The target is a bacterial protein containing a DUF2442 domain, and the sequence used here may cover only that domain. The binding site runs across several strands and takes in neighbouring loops and helices, mixing acidic side chains with hydrophobic ones.

Target sequence: MVYFVVRTEITNISNHGVWLLSNDRELFLSYDDFPWFRDAPVGKILKVEEPTPDHFYWPDLDVDIGIETIEHPERFPLKFK

The binder is an antibody Fv, starting from: VH: EVQLQQSGAELVRPGALVKLSCKASGFTISDYNIHWVKQRPEQGLELIGWIYLRFGLLIYDPKFQDKASITADTSSNTAYLQLSSLTSEDTAVYYCARRRLGKGGYWGQGTTLTVSS VL: DIKMTQSPSSMSASLGESVTITCKASRDIYELLSWYQQKPWKSPKTLIYYAKNLEDGVPSRFSGSGSGQDYSLTISSLESDDTATYYCLQQDFFTMTFGSGTKLELK

Computed backbone of the complex, before any changes:
């Protein structure tokens, strides 16, 4: 290994969504696109892992989201009532 | 200890309706993603759909959208799979599983459904 | 949505041999691939998760490898207890796709 792996962490939680830092990229996860964060406890939102490259897992929520889904949420078929 | 206990084998006639159950112990069923999987000999394993009550999510594979109805009851800690308009193609073993990303899921023992005329 | 192409569909091998089973995904699945063993009339048992990590209690003669679209399971030093059907599974929050299975029989 010739370089440090950039940490994956939640950098901000607002009334509109959650900000995720991964590999020097800031990614925004809106509550409209990712509704499981809207009423989740902060401690569970903050606990995020990147178990494989470009795929993020929240173990205390048992929800995972790939980077393509974050960047292009219109492509995944979340139908909700 | 996490366990999923499925209902017993069913022998039913074509055109009938059946409701299979999957009782959870060791965890609250509404807090986890519960999958239903169909297995026929020679056809392998097929996802039917999944339910995640905590987030109000219910997803069906398109093949099963008009065949299956997935529900869960938090008071009995039980998930259900209802299959309608049964045909011989519905003869299979049906599994429920609690999703577990990475370390594999927790599987029930399976329920054999036989549709016979 | 995602197609998993597993090969071969069946194989026979002798005790002590090594065999390799492959799965190819129709797109990058980010190493979100598990390998399962299933014996007749039993539910599937996880062998490998995240493409290469050995599940607790699984013998080290099972190993997984791969990335991107191409993955493999290698079983070294085959034992009679390895007679089973093996499946790969692609899974993320929204999708779950099994390979078609590989039936392994010992000669």

Binder residues are marked HC (heavy chain) or LC (light chain) and numbered sequentially along each chain; unmarked residues belong to the target. All structures and binding outcomes here are computed, not measured. Each candidate is built on the current lead, which at first is the starting design.

Problem: Can I order methionine in place of HC Phe55, lysine in place of HC Ile59, tyrosine in place of HC Arg100 and arginine in place of HC Leu101 without worrying about losing binding?

Solution: Yes, binding is predicted to improve, and all four mutations carry forward. In CDR-H3, HC Arg101 rests against Tyr57 as the leucine did, and trades contact with Asp64 for a backbone hydrogen bond to Tyr57 and a salt bridge with Asp60. A positive charge plausibly suits this acidic patch, though no mutation is tested alone. HC Met55 keeps Trp36 but loses Leu61 and Val63, while the other two make little or no contact.

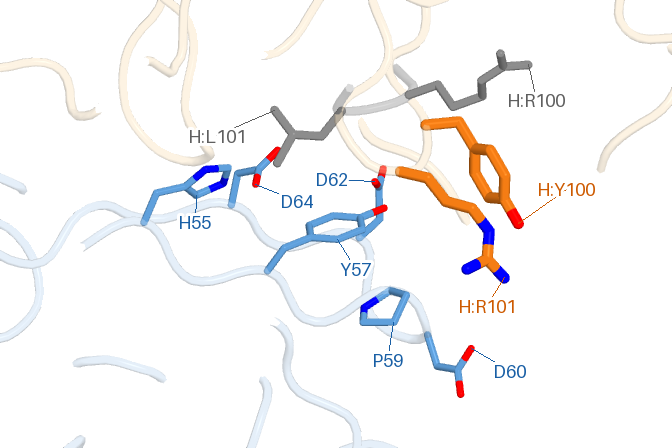
Arginine in place of HC Leu101 and tyrosine in place of HC Arg100 near Tyr57, Asp60 and Asp62, with old side chains gray, new ones orange and target residues blue. Only one of the repeated predictions is pictured each time, with dashes for its possible hydrogen bonds; the text counts only contacts that most of the models share.

Problem: Where does a candidate with asparagine in place of HC Tyr32, tyrosine in place of HC Arg99, glutamate in place of LC Arg27 and arginine in place of LC Glu31 stand relative to the current lead?

Solution: Far behind, by prediction, with no reliable binding pose. In the current lead, HC Arg99 forms salt bridges with Asp62 and Asp64, and LC Arg27 with Glu68. Neutralizing one charge and reversing the other probably removes important attractions.

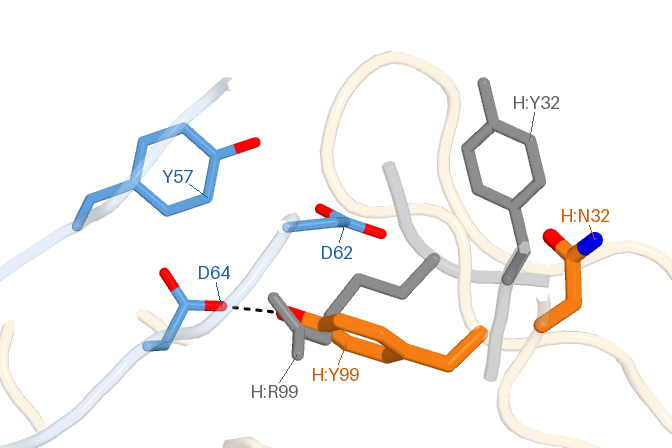
Tyrosine in place of HC Arg99 and asparagine in place of HC Tyr32, with Tyr57, Asp62 and Asp64.

Problem: Does affinity rise or fall with arginine in place of HC Gly56, leucine in place of HC Tyr100, aspartate in place of HC Gly102 and arginine in place of LC Leu32?

Solution: Predicted affinity falls sharply. LC Arg32 keeps His55 and gains a salt bridge with Asp64, but LC Tyr50 loses Pro51 and His55. HC Asp102 gives up the glycine's light contact with Tyr57, Asp62 and Asp64, perhaps repelled by the two acids. A new salt bridge does not guarantee a better design.

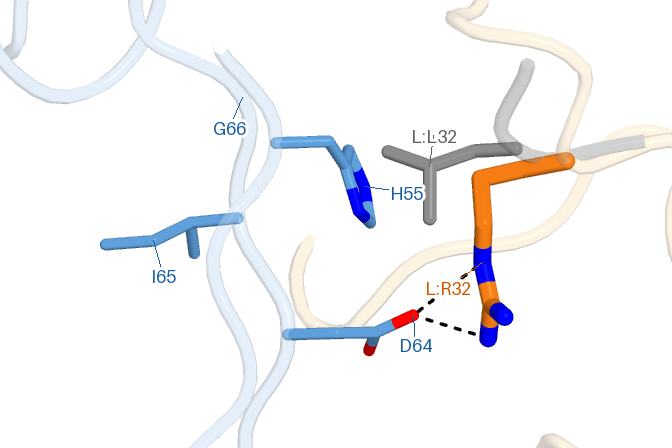
Arginine in place of LC Leu32, beside His55 and Asp64.

Problem: Is it safe to order alanine in place of HC Arg99, tyrosine in place of LC Arg27, phenylalanine in place of LC Leu32 and aspartate in place of LC Thr95?

Solution: No, modelled binding drops steeply, and the complex cannot be placed with confidence. The same two arginines lose their charge, and an acid replaces the threonine that lay against hydrophobic Phe76. Either could be costly.

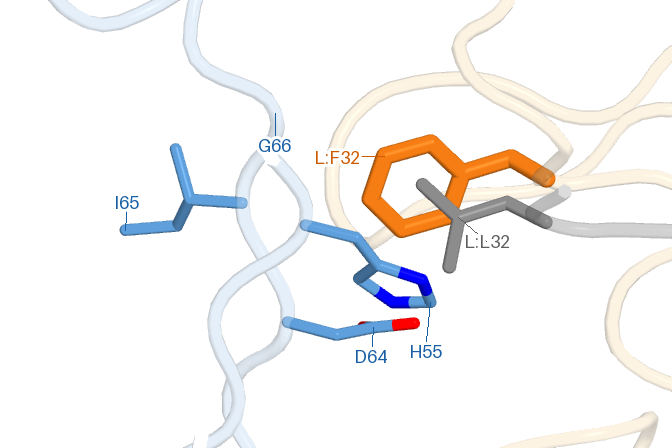
Phenylalanine in place of LC Leu32, with His55, Asp64, Ile65 and Gly66.

Problem: How does a candidate rank with valine in place of HC Tyr32, glutamate in place of HC Gly102, phenylalanine in place of LC Tyr30 and alanine in place of LC Tyr50?

Solution: It is predicted to trail badly, and no dependable pose emerges. LC Tyr50 touched Pro51 and His55 and hydrogen-bonded to Asp64, a job too large for alanine. LC Tyr30 loses only its hydroxyl, while HC Glu102 again puts an acid near Asp62 and Asp64.

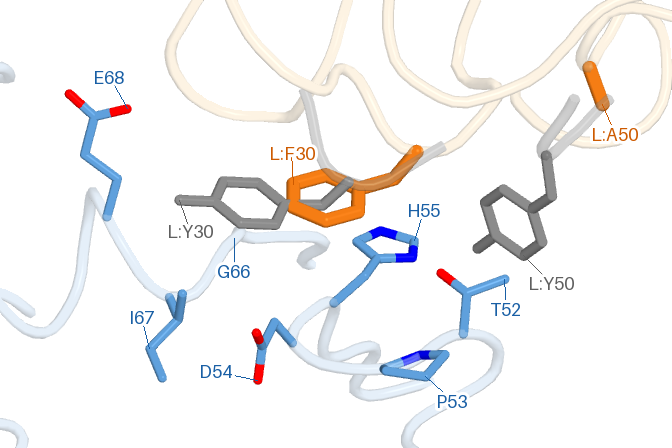
Phenylalanine in place of LC Tyr30 and alanine in place of LC Tyr50, with Thr52, Asp54, His55 and Glu68.

Problem: Is affinity gained or lost with arginine in place of HC Tyr52, glutamate in place of HC Leu57, arginine in place of LC Tyr50 and histidine in place of LC Phe94?

Solution: Much is lost in the prediction, and the pose is uncertain. LC Phe94 sat among Trp36, Ile65, Thr69, Phe76 and Leu78, and HC Leu57 against Phe80. Polar replacements probably suit these greasy surfaces poorly. The two tyrosines that bonded to Asp64 and the Leu61 backbone are also gone.

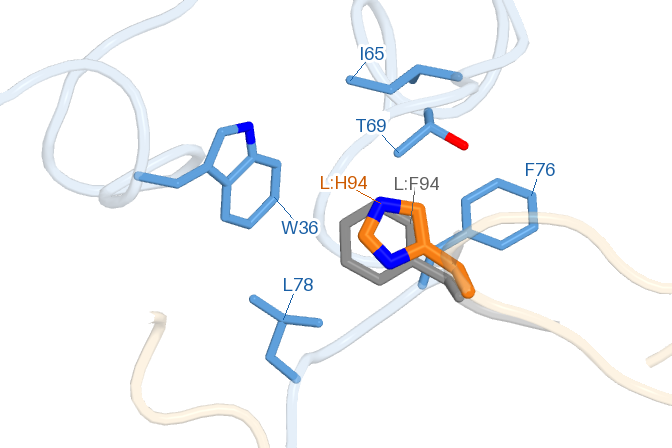
Histidine in place of LC Phe94, with Trp36, Ile65, Phe76 and Leu78.

Problem: Can I order alanine in place of LC Glu31, isoleucine in place of LC Leu32 and serine in place of LC Thr95 without sacrificing binding?

Solution: Yes, binding is expected to improve, and this candidate becomes the current lead. LC Ala31 still touches Thr52, LC Ile32 still meets His55 and Asp64, and LC Ser95 lets go of Phe76. HC Arg54 gains a hydrogen bond to the Asp60 backbone. These small shifts hardly explain the gain, though shedding a negative charge near an acidic surface may help.

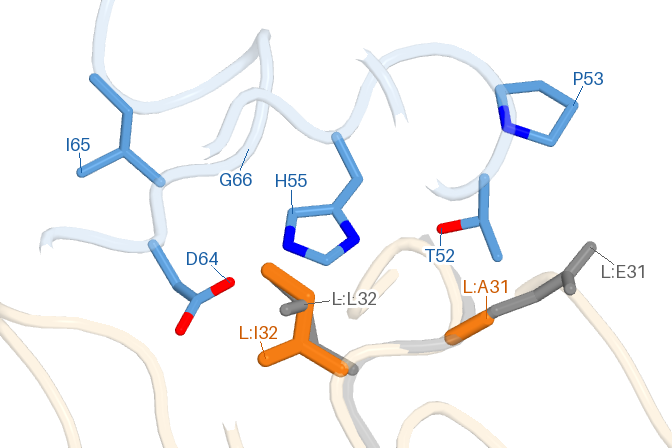
Isoleucine in place of LC Leu32 and alanine in place of LC Glu31, near Thr52, His55 and Asp64.

Problem: Where do tryptophan in place of HC Tyr52, valine in place of HC Leu57 and phenylalanine in place of HC Arg101 leave the design?

Solution: Far behind the current lead in predicted binding, without a trustworthy pose. Tryptophan lacks the hydroxyl that can bond to the Leu61 backbone, and valine may fall short of Trp36. Phenylalanine cannot keep the salt bridge that HC Arg101 makes in the current lead, now with Glu49.

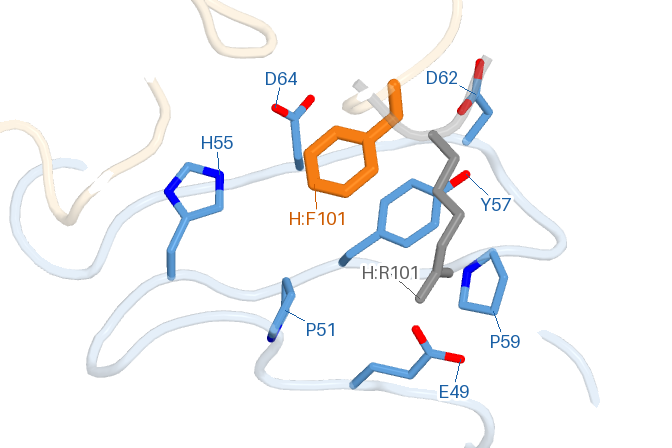
Phenylalanine in place of HC Arg101, with Glu49, Tyr57 and Asp62.

Problem: What happens to affinity with phenylalanine in place of HC Met55, glutamine in place of HC Tyr100, glycine in place of HC Arg101 and phenylalanine in place of LC Ile32?

Solution: Computed affinity falls. HC Gly101 keeps a backbone hydrogen bond to Asp62 but loses Glu49 and Tyr57. HC Phe55 meets Trp36 and Leu61, missing Val63, which the methionine reaches in the current lead. LC Phe32 adds Ile65 and Gly66, but LC Tyr30 loses Gly66, so the ring may be crowding its neighbour.

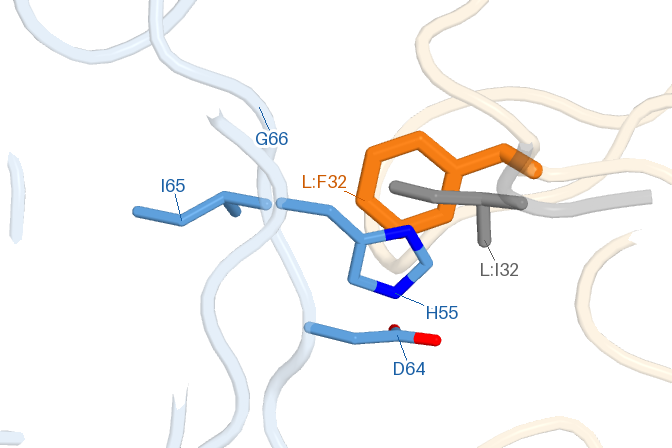
Phenylalanine in place of LC Ile32, beside His55, Asp64, Ile65 and Gly66.

Problem: Could I order asparagine in place of HC Tyr100, tyrosine in place of HC Arg101 and leucine in place of LC Ala31 and expect binding to hold?

Solution: No, a large drop is predicted. HC Tyr101 lies against Tyr57 and Asp64 without the arginine's salt bridge or backbone hydrogen bonds. HC Asn100 loses a faint touch on Tyr57 and Asp62. LC Leu31 still meets Thr52, but next door LC Tyr30 loses Gly66 and Glu68. The blame cannot be assigned to one mutation.

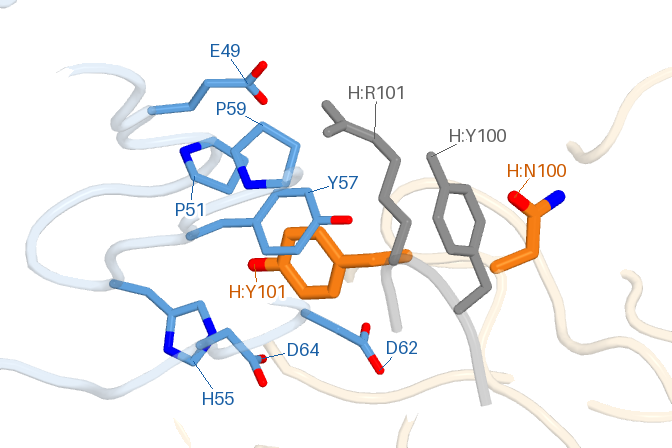
Tyrosine in place of HC Arg101 and asparagine in place of HC Tyr100, near Tyr57, Asp62 and Asp64.

Problem: Where does a candidate with phenylalanine in place of HC Met55, tyrosine in place of HC Arg101, leucine in place of HC Gly105 and leucine in place of LC Phe94 stand?

Solution: Ahead in predicted binding, so it becomes the current lead. HC Tyr101 now rests on Asp62, and neighbouring HC Gly102 gains backbone hydrogen bonds to Tyr57 and Asp62, perhaps replacing the arginine's. LC Leu94 keeps Trp36, Thr69, Phe76 and Leu78 while releasing Phe34 and Ile65. HC Phe55 covers Trp36 and Leu61, and HC Leu105 has no steady contact. Both HC Tyr101 and HC Phe55 appeared in losing candidates, so context seems to matter.

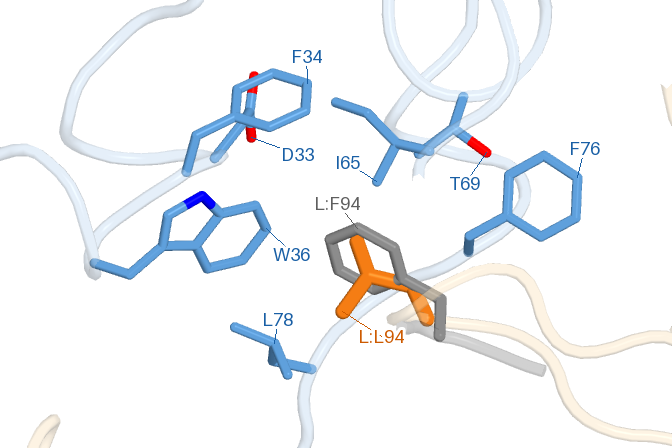
Leucine in place of LC Phe94, among Trp36, Thr69, Phe76 and Leu78.

Problem: Does the design gain or lose affinity with tryptophan in place of HC Phe55, asparagine in place of HC Tyr101, isoleucine in place of LC Tyr30 and methionine in place of LC Phe93?

Solution: It loses heavily in the prediction. LC Tyr30 spanned Asp54, His55 and Gly66 through Glu68, with a backbone hydrogen bond to Thr52; isoleucine keeps only Asp54. That loss, along with the weaker contact of HC Asn101, may outweigh the added reach of HC Trp55 to Asp39, Ala40 and Pro41. LC Met93 preserves its predecessor's contacts.

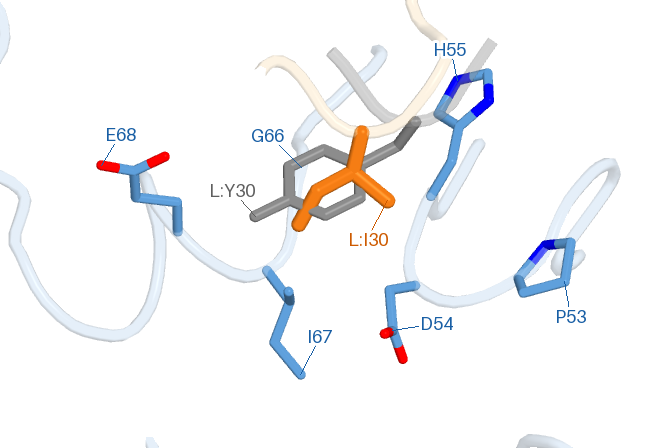
Isoleucine in place of LC Tyr30, with Asp54, His55, Ile67 and Glu68.

Problem: Can I safely order isoleucine in place of HC Lys59, arginine in place of HC Tyr101, glutamate in place of LC Ala31 and valine in place of LC Ile32?

Solution: No, modelled binding drops. HC Ile59 trades a hydrogen bond to the Pro77 backbone for contact with Leu78, Lys79 and Phe80, and the shorter LC Val32 misses Ile65. HC Arg101 only grazes Tyr57 and Asp62 this time, and HC Arg99 loses its Asp62 salt bridge. The lost polar bonds may matter more than the added packing.

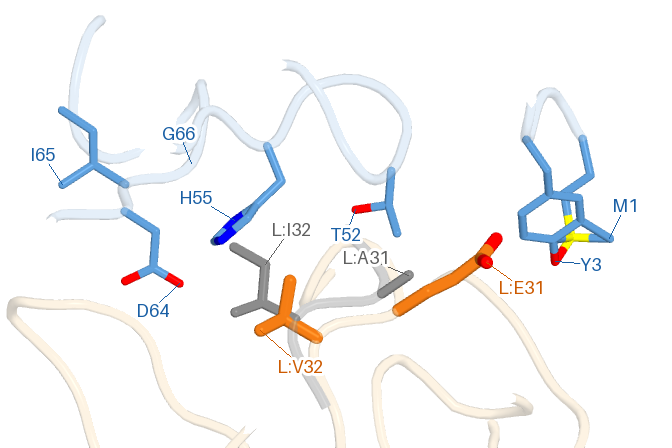
Valine in place of LC Ile32 and glutamate in place of LC Ala31, with Thr52, His55 and Ile65.

Problem: How does a candidate with leucine in place of HC Tyr101, valine in place of LC Ile32 and phenylalanine in place of LC Leu94 compare with the current lead?

Solution: It is predicted to fall behind. LC Phe94 reaches Ile65 just as LC Val32 loses it, and HC Leu101 leaves Asp62 and only brushes Tyr57. Hydrogen bonds to the Asp60 and Pro77 backbones also disappear, suggesting a poorer fit across the heavy chain.

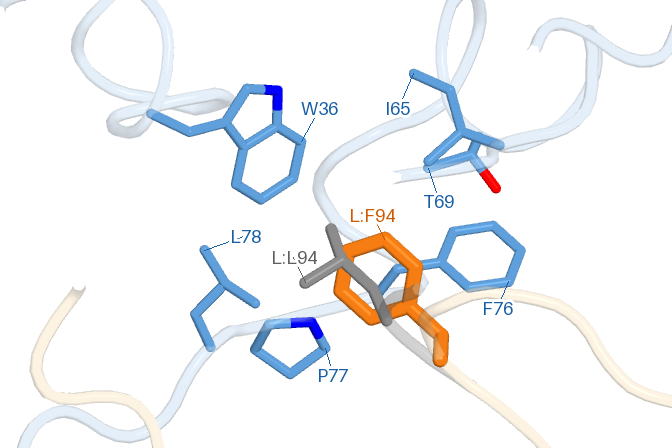
Phenylalanine in place of LC Leu94, among Trp36, Ile65, Phe76 and Leu78.

Problem: Which way does affinity move with isoleucine in place of HC Lys59, glycine in place of HC Tyr101 and phenylalanine in place of LC Ile32?

Solution: Sharply down, by prediction. LC Phe32 again touches more of the target, and HC Gly101 bonds to Asp62 through its backbone. But HC Ile59 swaps the Pro77 hydrogen bond for contact with Leu78, HC Arg99 loses its Asp62 salt bridge and HC Gly102 loses its bond to Tyr57. The extra ring apparently cannot compensate.

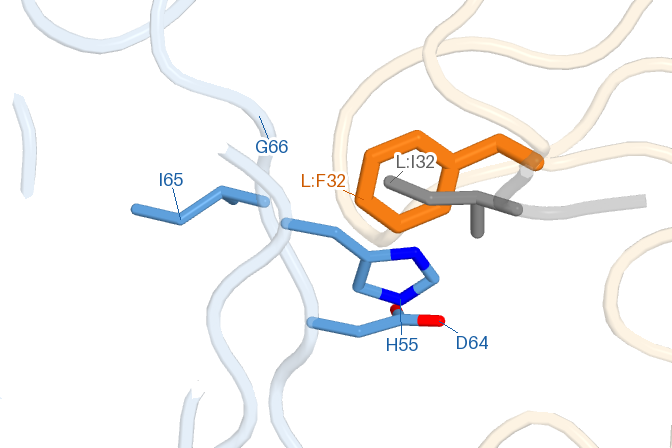
Phenylalanine in place of LC Ile32, with His55, Asp64, Ile65 and Gly66.

Problem: Can I order tryptophan in place of HC Tyr101, tryptophan in place of LC Tyr30, methionine in place of LC Asp92 and methionine in place of LC Phe93 without risking binding?

Solution: No, expected binding plunges, and no convincing pose is found. LC Asp92 hydrogen-bonded to Thr69 and the Gly66 backbone, which a methionine side chain is poorly equipped to do. The tryptophans may also be too bulky for the tyrosines' places.

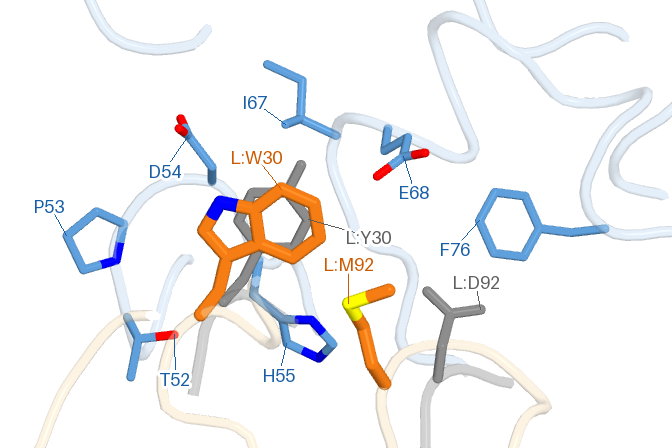
Tryptophan in place of LC Tyr30 and methionine in place of LC Asp92, with Asp54, His55, Ile67 and Glu68.

Problem: Where does the design stand with glutamine in place of HC Arg54, glycine in place of LC Ala31 and phenylalanine in place of LC Leu94?

Solution: Far behind in computed binding. HC Gln54 removes a like-charge encounter with Lys44, but also the hydrogen bond to the Asp60 backbone. LC Gly31 loses Thr52 and may loosen CDR-L1, where LC Tyr30 slips off Gly66 and Glu68. LC Phe94 adds Phe34 and Ile65 without rescuing the candidate.

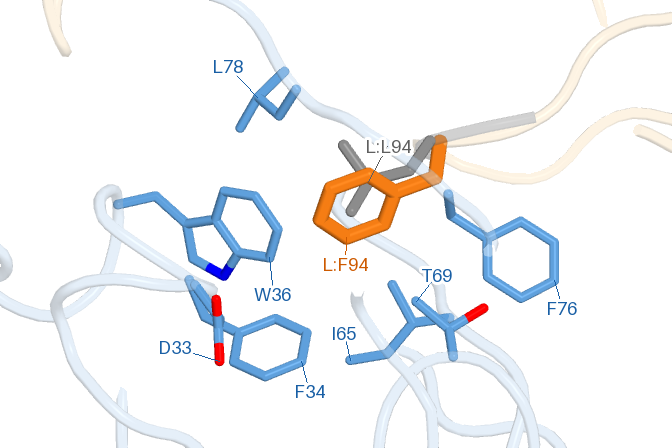
Phenylalanine in place of LC Leu94, with Phe34, Trp36, Ile65 and Phe76.

Problem: Is affinity gained or lost with tyrosine in place of HC Trp50, phenylalanine in place of HC Tyr52, isoleucine in place of HC Arg99 and methionine in place of LC Phe93?

Solution: A large loss is predicted. HC Ile99 cannot form the salt bridges with Asp62 and Asp64, and HC Phe52, lacking a hydroxyl, loses the hydrogen bond to the Leu61 backbone. These are the likelier causes, since HC Tyr50 still meets Leu78 and LC Met93 keeps Trp36, Val63 and Asp64.

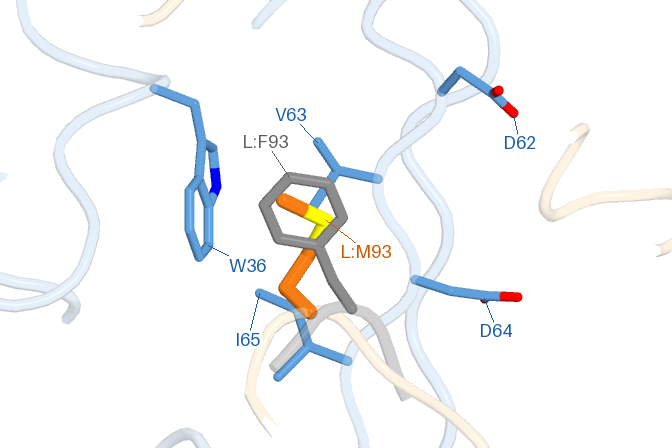
Methionine in place of LC Phe93, beside Trp36, Val63 and Asp64.

The best design overall is the candidate that introduced LC Leu94. It is predicted to bind far better than the start, with a confidently modelled interface. Its accumulated mutations are HC Lys59, HC Tyr100, HC Tyr101, HC Leu105, LC Ala31, LC Ile32, LC Leu94 and LC Ser95.

Final sequence: VH: EVQLQQSGAELVRPGALVKLSCKASGFTISDYNIHWVKQRPEQGLELIGWIYLRFGLLKYDPKFQDKASITADTSSNTAYLQLSSLTSEDTAVYYCARRYYGKGLYWGQGTTLTVSS VL: DIKMTQSPSSMSASLGESVTITCKASRDIYAILSWYQQKPWKSPKTLIYYAKNLEDGVPSRFSGSGSGQDYSLTISSLESDDTATYYCLQQDFLSMTFGSGTKLELK

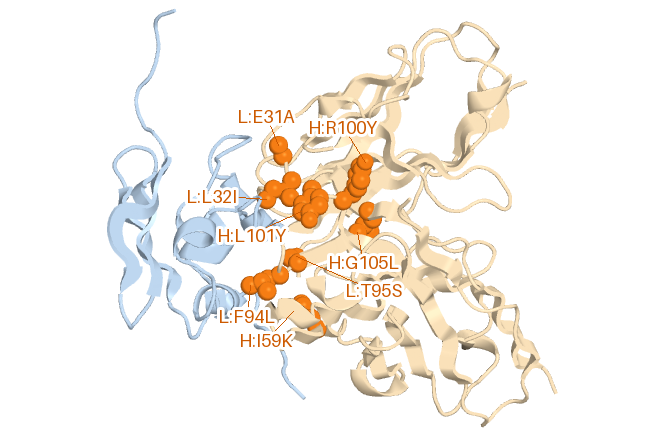
The whole final complex, with the target pale blue, the binder pale orange and side chains that differ from the start shown as orange spheres.

So what does this target want? Mutations came in groups, so these preferences are inferences. The predictions favor positive charge facing its acids: HC Arg99 at Asp62 and Asp64, and LC Arg27 at Glu68. They favor tyrosine at HC 52, LC 30 and LC 50, and hydrogen bonds from HC Arg54, HC Lys59, LC Asp92 and the backbone of HC Gly102. The surface formed by Trp36, Phe76, Leu78 and Phe80 suits hydrophobic partners such as HC Phe55, HC Leu57, LC Phe93 and LC Leu94. Alanine at LC 31 and isoleucine at LC 32 fit beside Thr52 and His55, while the choice at HC 101 depends on its surroundings.

The predictions argue against acids at HC 102, polar groups on the hydrophobic patch, and bulk that adds contacts at the expense of existing hydrogen bonds and salt bridges.